Mutating a minibinder against an Asp23/Gls24 family protein

Target, an Asp23/Gls24 family envelope stress response protein from Oscillospiraceae: MSKENTGAVRISEDVITSIAANAINEIKGVENIRSDYGLIRSFFVKTSPVSVKADGDVVEISADVVLKQGYSAVLTSEKIQNAVKSEVQSATGITVSRVNVNVSGISFEKK

Starting minibinder, 71 residues: SDFIDQNLEVFYRKKEQDPEALEEAIKKIEEGDEPEVSLSINTPQGWELTVTLPREKMLELVEEFKKQQAQ

Predicted complex (target, then binder):
């Protein structure tokens, strides 16, 4: 990992993803994004629900979320994008160039 | 229904942003057999939002969107 792209401070991806996951979990309407999913995910060989990609001097963050029924995918995702950018930049000083959100499920299976 | 009311906005946003891309996406959803399908828009910040749904659920949205366009 090249620390030249993050200035004088070297921040691991695990720190960034943890901050982002916490920010996402605080948003009303998010059904589940948990660290305990790591145990379940080892059986499926799936990527974590939050990923970070360094791109020059900045980072791109991607999140895969499931929303509760009764919440707009567009409005809730905008809140997620704002919160992740704000919390990661505030906690790390690293510029977030992009926050991509994939809503991979909405709680509608009860119908 | 709540599902339709809450998620049809993605189609309207996509139509506003790129109507030709919306038509291509609908065609792919209707003609394909992938079990899950996606539709992508940009939020006001210009960042990507992708909604991924089982094909059957996305088709429900497509049918309602077309119904509203025909009115």
């Amino acid at each position: 990992m090249s620390k030249e792209n993050t200035g004088a401070v070297r921040i691991s991806e695990d720190v960034i993803t943890s901050i982002a996951a916490n920010a996402i979990n605080e948003i009303k309407g998010v059904e589940n994004i948990r660290s305990d999913y790591g145990l379940i995910r080892s059986f499926f060989v799936k990527t974590s629900p939050v990923s970070v990609k360094a791109d020059g001097d900045v980072v791109e963050i991607s999140a895969d979320v499931v929303l509760k029924q009764g919440y707009s995918a567009v409005l809730t995702s905008e809140k997620i994008q704002n919160a992740v950018k704000s919390e990661v930049q505030s906690a790390t000083g690293i510029t977030v160039s992009r926050v991509n959100v994939n809503v991979s499920g909405i709680s509608f299976e009860k119908k | 229904s709540d599902f339709i009311d809450q998620n049809l906005e993605v189609f309207y946003r996509k139509k506003e942003q790129d109507p030709e891309a919306l038509e291509e996406a609908i065609k792919k959803i209707e003609e394909g057999d992938e079990p899950e399908v996606s539709l992508s828009i940009n939020t006001p910040q210009g960042w990507e939002l992708t909604v991924t749904l089982p094909r059957e659920k996305m088709l429900e949205l497509v049918e309602e969107f077309k119904k509203q366009q025909a009115q």

The site on the target consists of a helix running from Ala73 through Lys85, a strand from Arg98 to Val103, and the adjoining loops. The binder's second strand pairs with the target strand through backbone hydrogen bonds, placing binder Trp47 and Leu49 between that strand and the helix. The binder's first helix lies against the target loop around Gln69 to Tyr71.

All structures and binding effects described here come from computation, not from measurement. Each round makes one mutation in the best binder so far, called the parent, and only an improvement is carried forward.

Round 1. Is the predicted effect of Q6D on affinity positive, negative, or null?

Result: Null, so Gln6 stays. In the binder's first helix, Gln6 rests against target Gly70 and Tyr71. Aspartate keeps these contacts, hydrogen bonds to the backbone of both residues and also meets target Ser72. The cost of taking a charged group out of water may cancel the benefit of the new bonds.

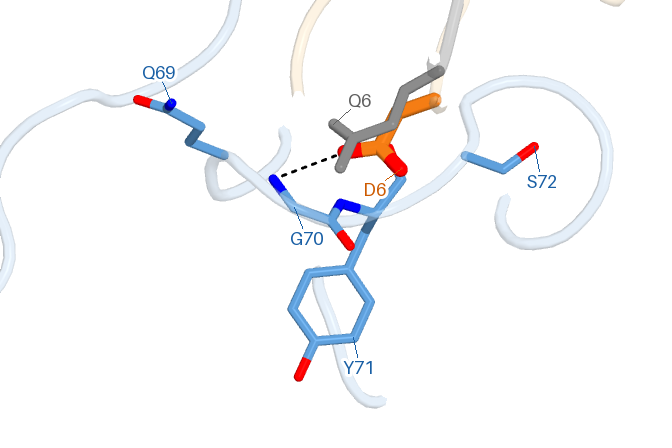
Q6D beside target Gln69, Gly70, Tyr71 and Ser72, with the old side chain gray, the new one orange and the target's residues blue. Throughout, dashed lines are the polar contacts of just the one model drawn; the text counts only contacts that most of the models share.

Round 2. Which better describes the modelled W47P variant: a stronger binder than the parent, or a weaker one?

Result: A weaker one. Binder Trp47 spreads over target Gln81, Lys85 and Ser97 to Val99, and hydrogen bonds to the Ser97 backbone. With proline, the binder cannot be placed reliably. Proline lacks both the broad ring system and a backbone NH, so it probably harms packing and strand shape together.

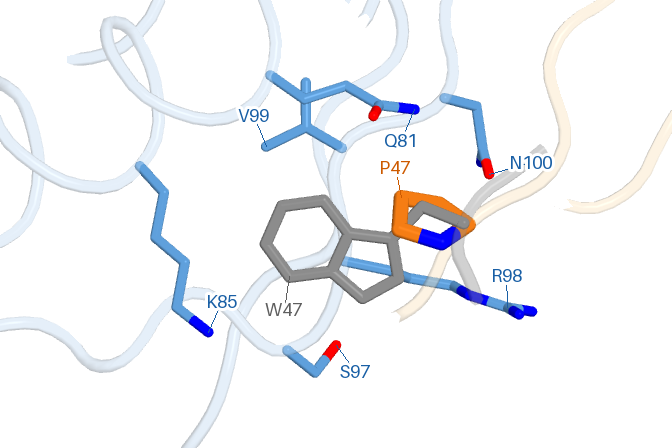
W47P with target Gln81, Lys85 and Ser97 to Asn100.

Round 3. Would the L49Y variant be preferred over the parent for engaging the target?

Result: No, the parent is predicted to bind better. Leucine and tyrosine both sit against target Val74, Ser77 and Val101, but in the variant binder Thr43 loses its packing with target Gln81, as does binder Glu48 with target Asn100. The larger ring may wedge these neighbors away.

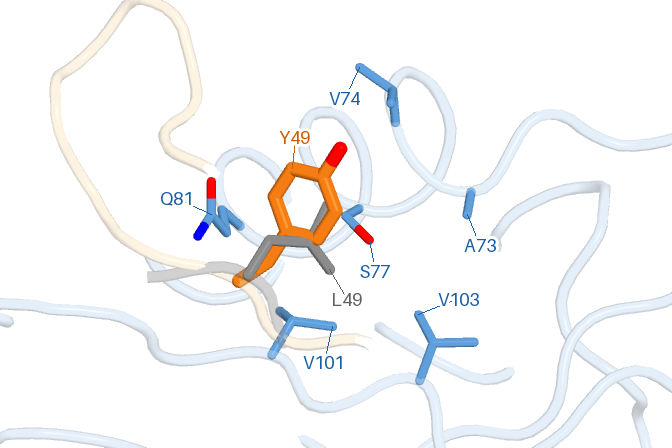
L49Y among target residues including Val74, Ser77, Gln81 and Val101.

Round 4. Is the computed effect of D5E on affinity positive, negative, or null?

Result: Null, and Asp5 is retained. Neither side chain makes a lasting contact with the target from this spot in the first helix. Lengthening it while keeping its charge apparently leaves the interface alone.

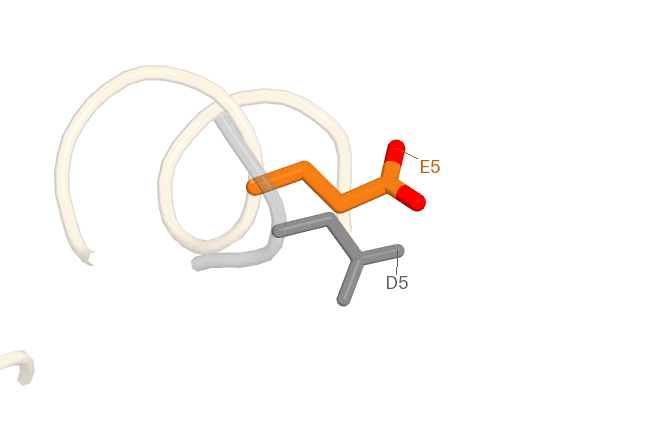
D5E, with no target residue near enough to be drawn.

Round 5. Is the E9D variant expected to be a stronger binder than the parent, or a weaker one?

Result: A stronger binder, and it becomes the parent. Glu9, in the binder's first helix, leans on target Val74, whereas the shorter aspartate only grazes target Ser72 and Val74. Elsewhere, binder Thr52 gains a backbone hydrogen bond with target Gly105. A shorter side chain may let the binder settle more comfortably, though its own contacts do not explain the gain.

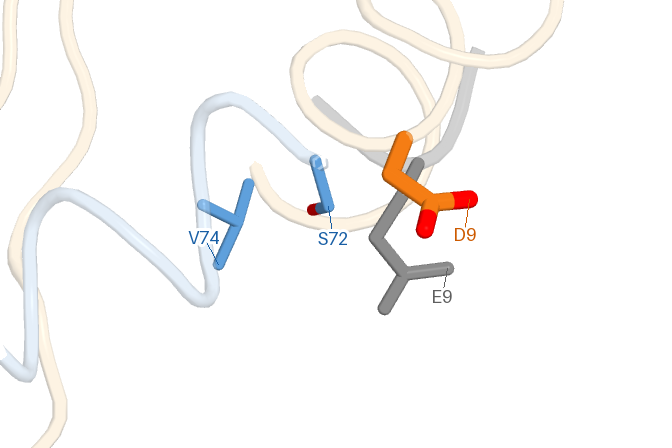
E9D next to target Ser72 and Val74.

Round 6. Would the E48N variant be preferred over the parent for engaging the target?

Result: No; neither is predicted to bind better, so Glu48 stays. Either residue at this strand position lies against target Asn100 and uses its backbone to bond with target Gln81 and Val101, which may explain the tolerance. Binder Phe3 picks up target Ile106 and binder Gln45 bonds to the backbone of target Glu78, while the bond to target Gly105 disappears.

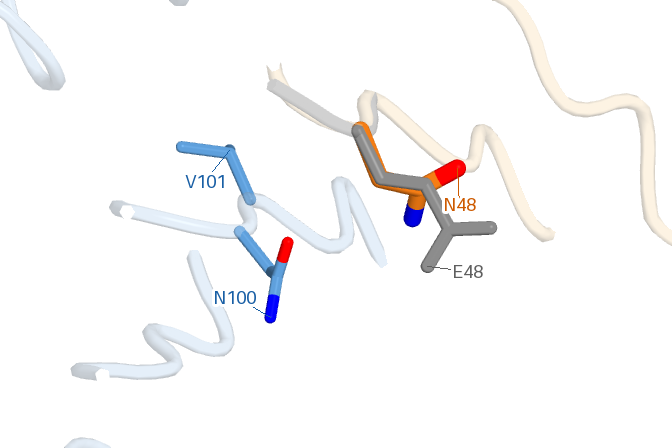
E48N alongside target Asn100 and Val101.

Round 7. Is the modelled effect of D2G on affinity positive, negative, or null?

Result: Negative. Asp2, at the start of the binder's first helix, touches and hydrogen bonds to target Gln69, which glycine scarcely reaches. The bond to target Gly105 also goes, and new contacts from binder Phe3 to target Ile106 and binder Asp9 to target Ser72 do not compensate. Glycine probably removes a polar anchor and may loosen the helix.

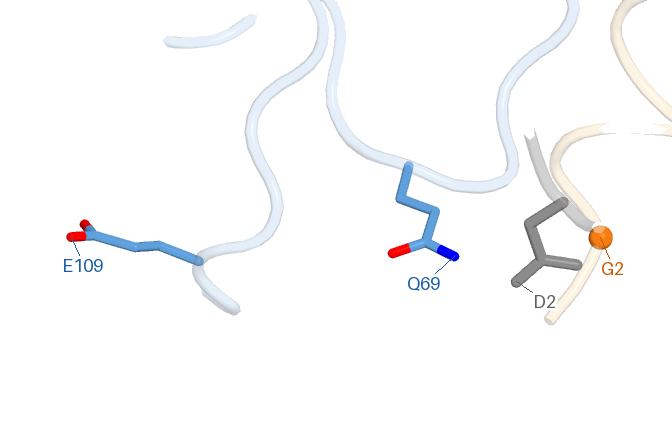
D2G with target Gln69 and Glu109.

Round 8. Which better describes the W47Y variant in the predictions: a stronger binder than the parent, or a weaker one?

Result: A weaker one. Tyrosine still covers target Gln81, Arg98 and Val99, and binder Arg13 gains contact with target Val74. However, the ring trades packing against target Lys85 for a hydrogen bond and loses target Ser97 altogether. Being aromatic seems insufficient without tryptophan's breadth and ring NH.

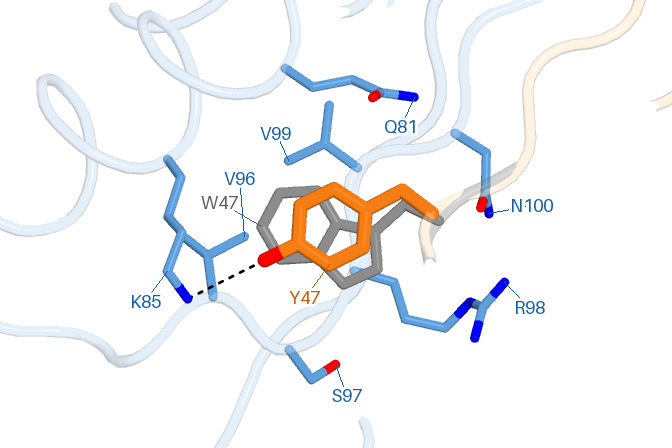
W47Y with target Gln81, Lys85 and Val96 to Asn100.

Round 9. Would the D9I variant be preferred over the parent for engaging the target?

Result: No, the parent is predicted to bind far better. Isoleucine presses on target Val74, which aspartate only brushes, and binder Phe3 reaches target Ile106. Meanwhile binder Gln6 loses the hydrogen bonds it makes in the parent to the backbone of target Lys68, Tyr71 and Ala73. A branched, nonpolar side chain here may lever the helix off the target loop.

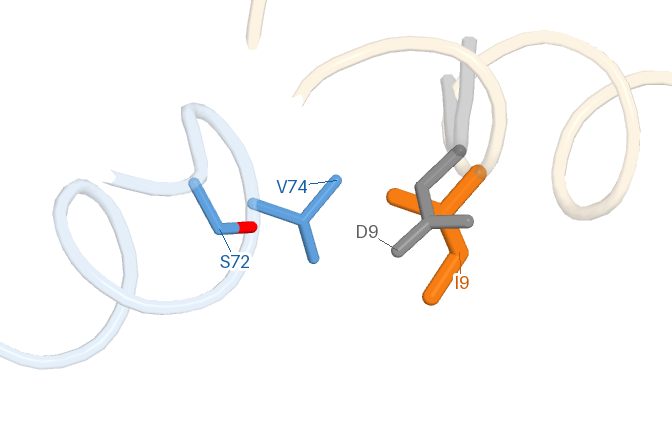
D9I next to target Ser72 and Val74.

Round 10. With Asp9 now in the binder, is the predicted effect of L49Y on affinity positive, negative, or null?

Result: Negative, by a wide margin. Leucine fits against target Val74, Ser77 and Val101, while the tyrosine variant yields no dependable bound arrangement. Losses in both backgrounds suggest that this space is too tight or too nonpolar for tyrosine.

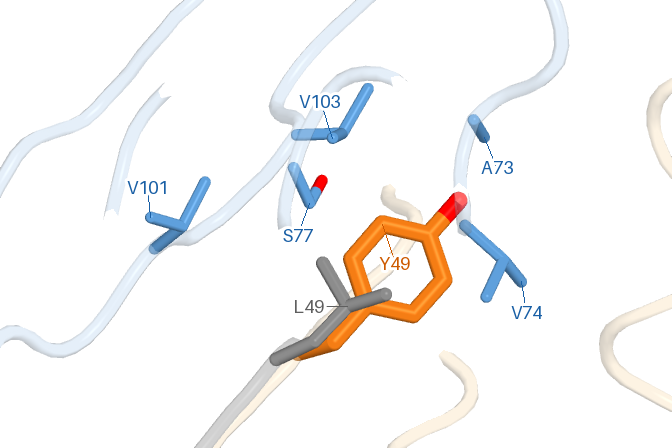
L49Y among target Ala73, Val74, Ser77, Val101 and Val103.

Round 11. Which better describes the modelled N7F variant: a stronger binder than the parent, or a weaker one?

Result: A stronger binder, so N7F joins E9D in the parent. Asn7, in the binder's first helix, hardly reaches target Ala73. Phenylalanine settles onto target Ala73, Val103 and Ile106, and burying this nonpolar patch is the likely benefit. Binder Phe3 also gains target Ile106 and binder Gln6 bonds to the backbone of target Gly70. The bond to target Gly105 is lost, so it appears dispensable.

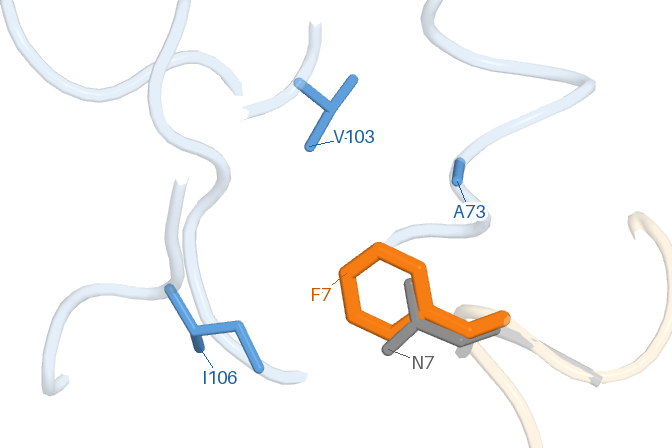
N7F with target Ala73, Val103 and Ile106.

Round 12. Would the L53Q variant be preferred over the parent for engaging the target?

Result: No, the parent is expected to bind better. Leu53, in the binder's second strand, has no persistent target contact. Glutamine skims target Val103 to Gly105, and the parent's salt bridge from binder Arg13 to target Glu78 breaks. Leucine may support the binder's own fold in a way a polar amide cannot.

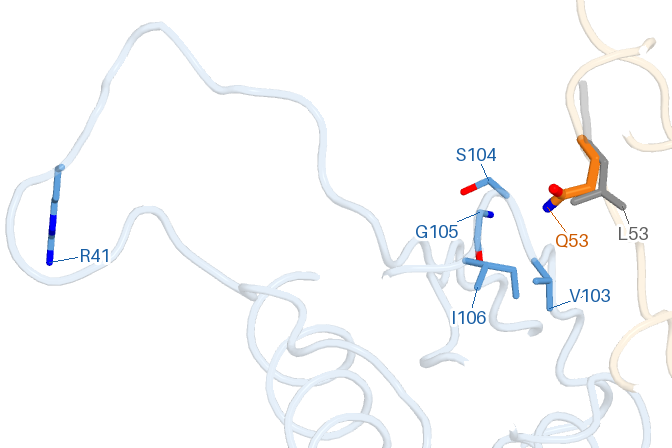
L53Q with target Arg41 and Val103 to Ile106.

Round 13. Is the computed effect of L53M on affinity positive, negative, or null?

Result: Null, and Leu53 remains. Like leucine, methionine forms no stable contact with the target. Tolerance of methionine but not glutamine fits the idea that the binder needs a nonpolar residue here for its own packing.

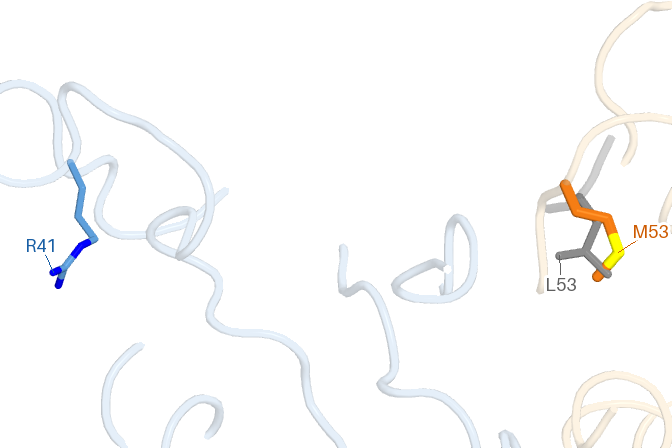
L53M with target Arg41.

Round 14. Is the W47M variant predicted to be a stronger binder than the parent, or a weaker one?

Result: A much weaker one. Methionine retains target Gln81, Lys85 and Val99 but gives up Arg98 and Ser97, including the hydrogen bond. Binder Gln6 also lets go of target Gly70. A slim, flexible chain apparently cannot span the target's helix and strand as tryptophan does.

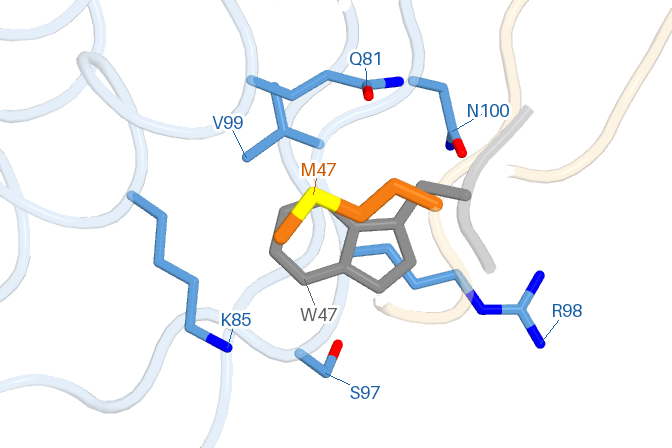
W47M with target Gln81, Lys85 and Ser97 to Asn100.

Round 15. Would the V10H variant be preferred over the parent for engaging the target?

Result: No, the parent's predicted binding is far better. Val10, in the binder's first helix, makes only glancing contact with target Ala73 and Val74. The histidine variant gives no trustworthy complex to inspect, but one possibility is that its larger, polar ring lacks room.

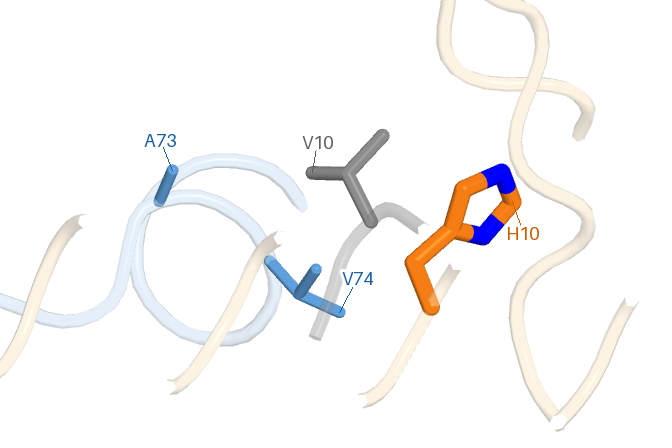
V10H beside target Ala73 and Val74.

Round 16. Is the predicted effect of G46H on affinity positive, negative, or null?

Result: Negative. Both residues hydrogen bond through their backbone to target Arg98, so the contacts do not account for the loss. Glycine may permit a backbone shape, where the binder's loop enters its second strand, that histidine adopts less easily.

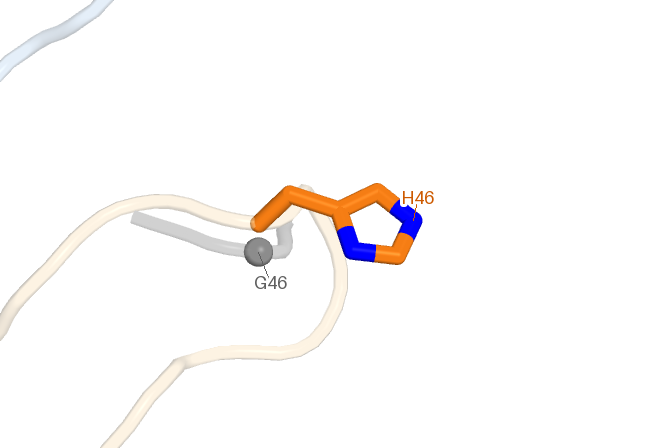
G46H, with no target residue close enough to show.

Round 17. Which better describes the modelled V10Y variant: a stronger binder than the parent, or a weaker one?

Result: A far weaker one. Tyrosine lies against target Val74, which valine only grazes, and binder Gln6 gains contact with target Ile106. These additions do not explain the drop. Taken with V10H, it suggests that a bulky ring crowds this position.

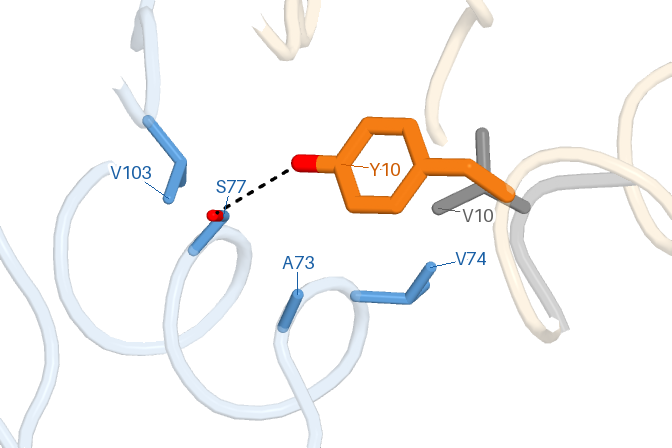
V10Y with target Ala73, Val74, Ser77 and Val103.

Round 18. Would the P44K variant be preferred over the parent for engaging the target?

Result: Yes, it is predicted to bind better and becomes the parent. Pro44, in a binder loop, rests on target Glu78. Lysine keeps that contact and adds a hydrogen bond to Glu78 from its backbone, while binder Glu48 loses a backbone bond to target Asn100. The backbone NH that proline lacks is a plausible source of the gain. A positive charge near the glutamate may also help, although no salt bridge from the lysine appears.

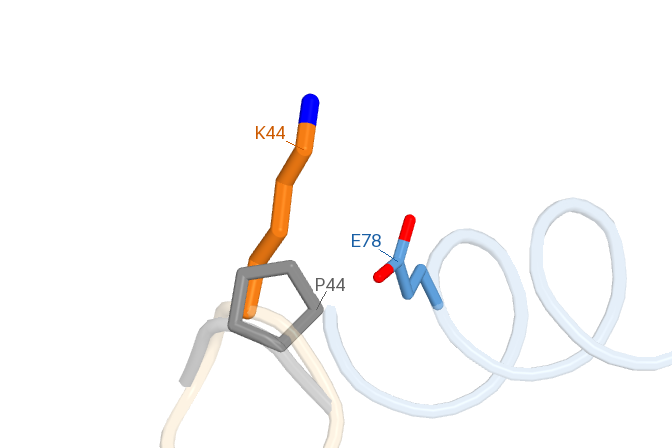
P44K beside target Glu78.

Round 19. Is the computed effect of F7K on affinity positive, negative, or null?

Result: Negative. Binder Phe7 covers target Ala73, Val103 and Ile106, whereas lysine finds no consistent partner. Binder Asp9 gains a hydrogen bond to target Ser72, but binder Gln6 loses its backbone bond with target Ala73. Like the original asparagine, lysine seems too polar for this patch.

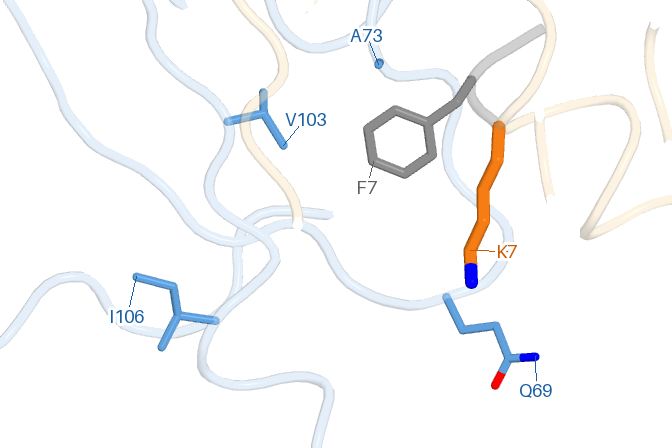
F7K with target Gln69, Ala73, Val103 and Ile106.

The best design carries E9D, N7F and P44K. It is predicted to bind far better than the starting design, and its interface is modelled with confidence.

Final sequence: SDFIDQFLDVFYRKKEQDPEALEEAIKKIEEGDEPEVSLSINTKQGWELTVTLPREKMLELVEEFKKQQAQ

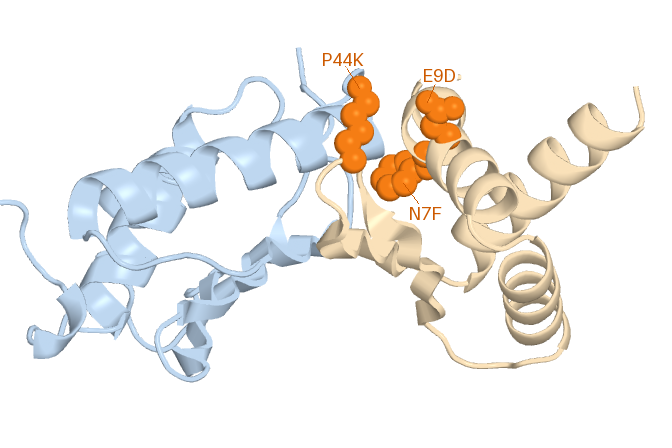
The whole final complex, with the target pale blue, the binder pale orange and the side chains that differ from the start as orange spheres.

The predictions favor a binder that extends the target's sheet, with the backbone of binder residues 48, 50 and 52 pairing along target Val101 and Val103. On that binder strand, they prefer tryptophan at 47, spanning from the target helix to the Ser97 backbone, and leucine at 49, against target Val74, Ser77 and Val101.

In the binder's first helix, they favor phenylalanine at 7 on the nonpolar patch of target Ala73, Val103 and Ile106. Polar binder residues Asp2 and Gln6 hold the target loop, and the compact Asp9 and Val10 suit the space near target Val74. Along the target helix, a residue with a backbone NH at binder position 44, here lysine, bonds to Glu78. Binder Arg13, Thr43 and Gln45 engage target Glu78, Gln81 and Asn82 respectively, though their importance is untested.

The predictions disfavor proline, tyrosine or methionine at binder position 47, tyrosine at 49, large rings at 10, isoleucine at 9, lysine at 7 and glycine at 2. They also favor keeping glycine at 46 and a nonpolar side chain at 53, positions that probably matter through the binder's own shape.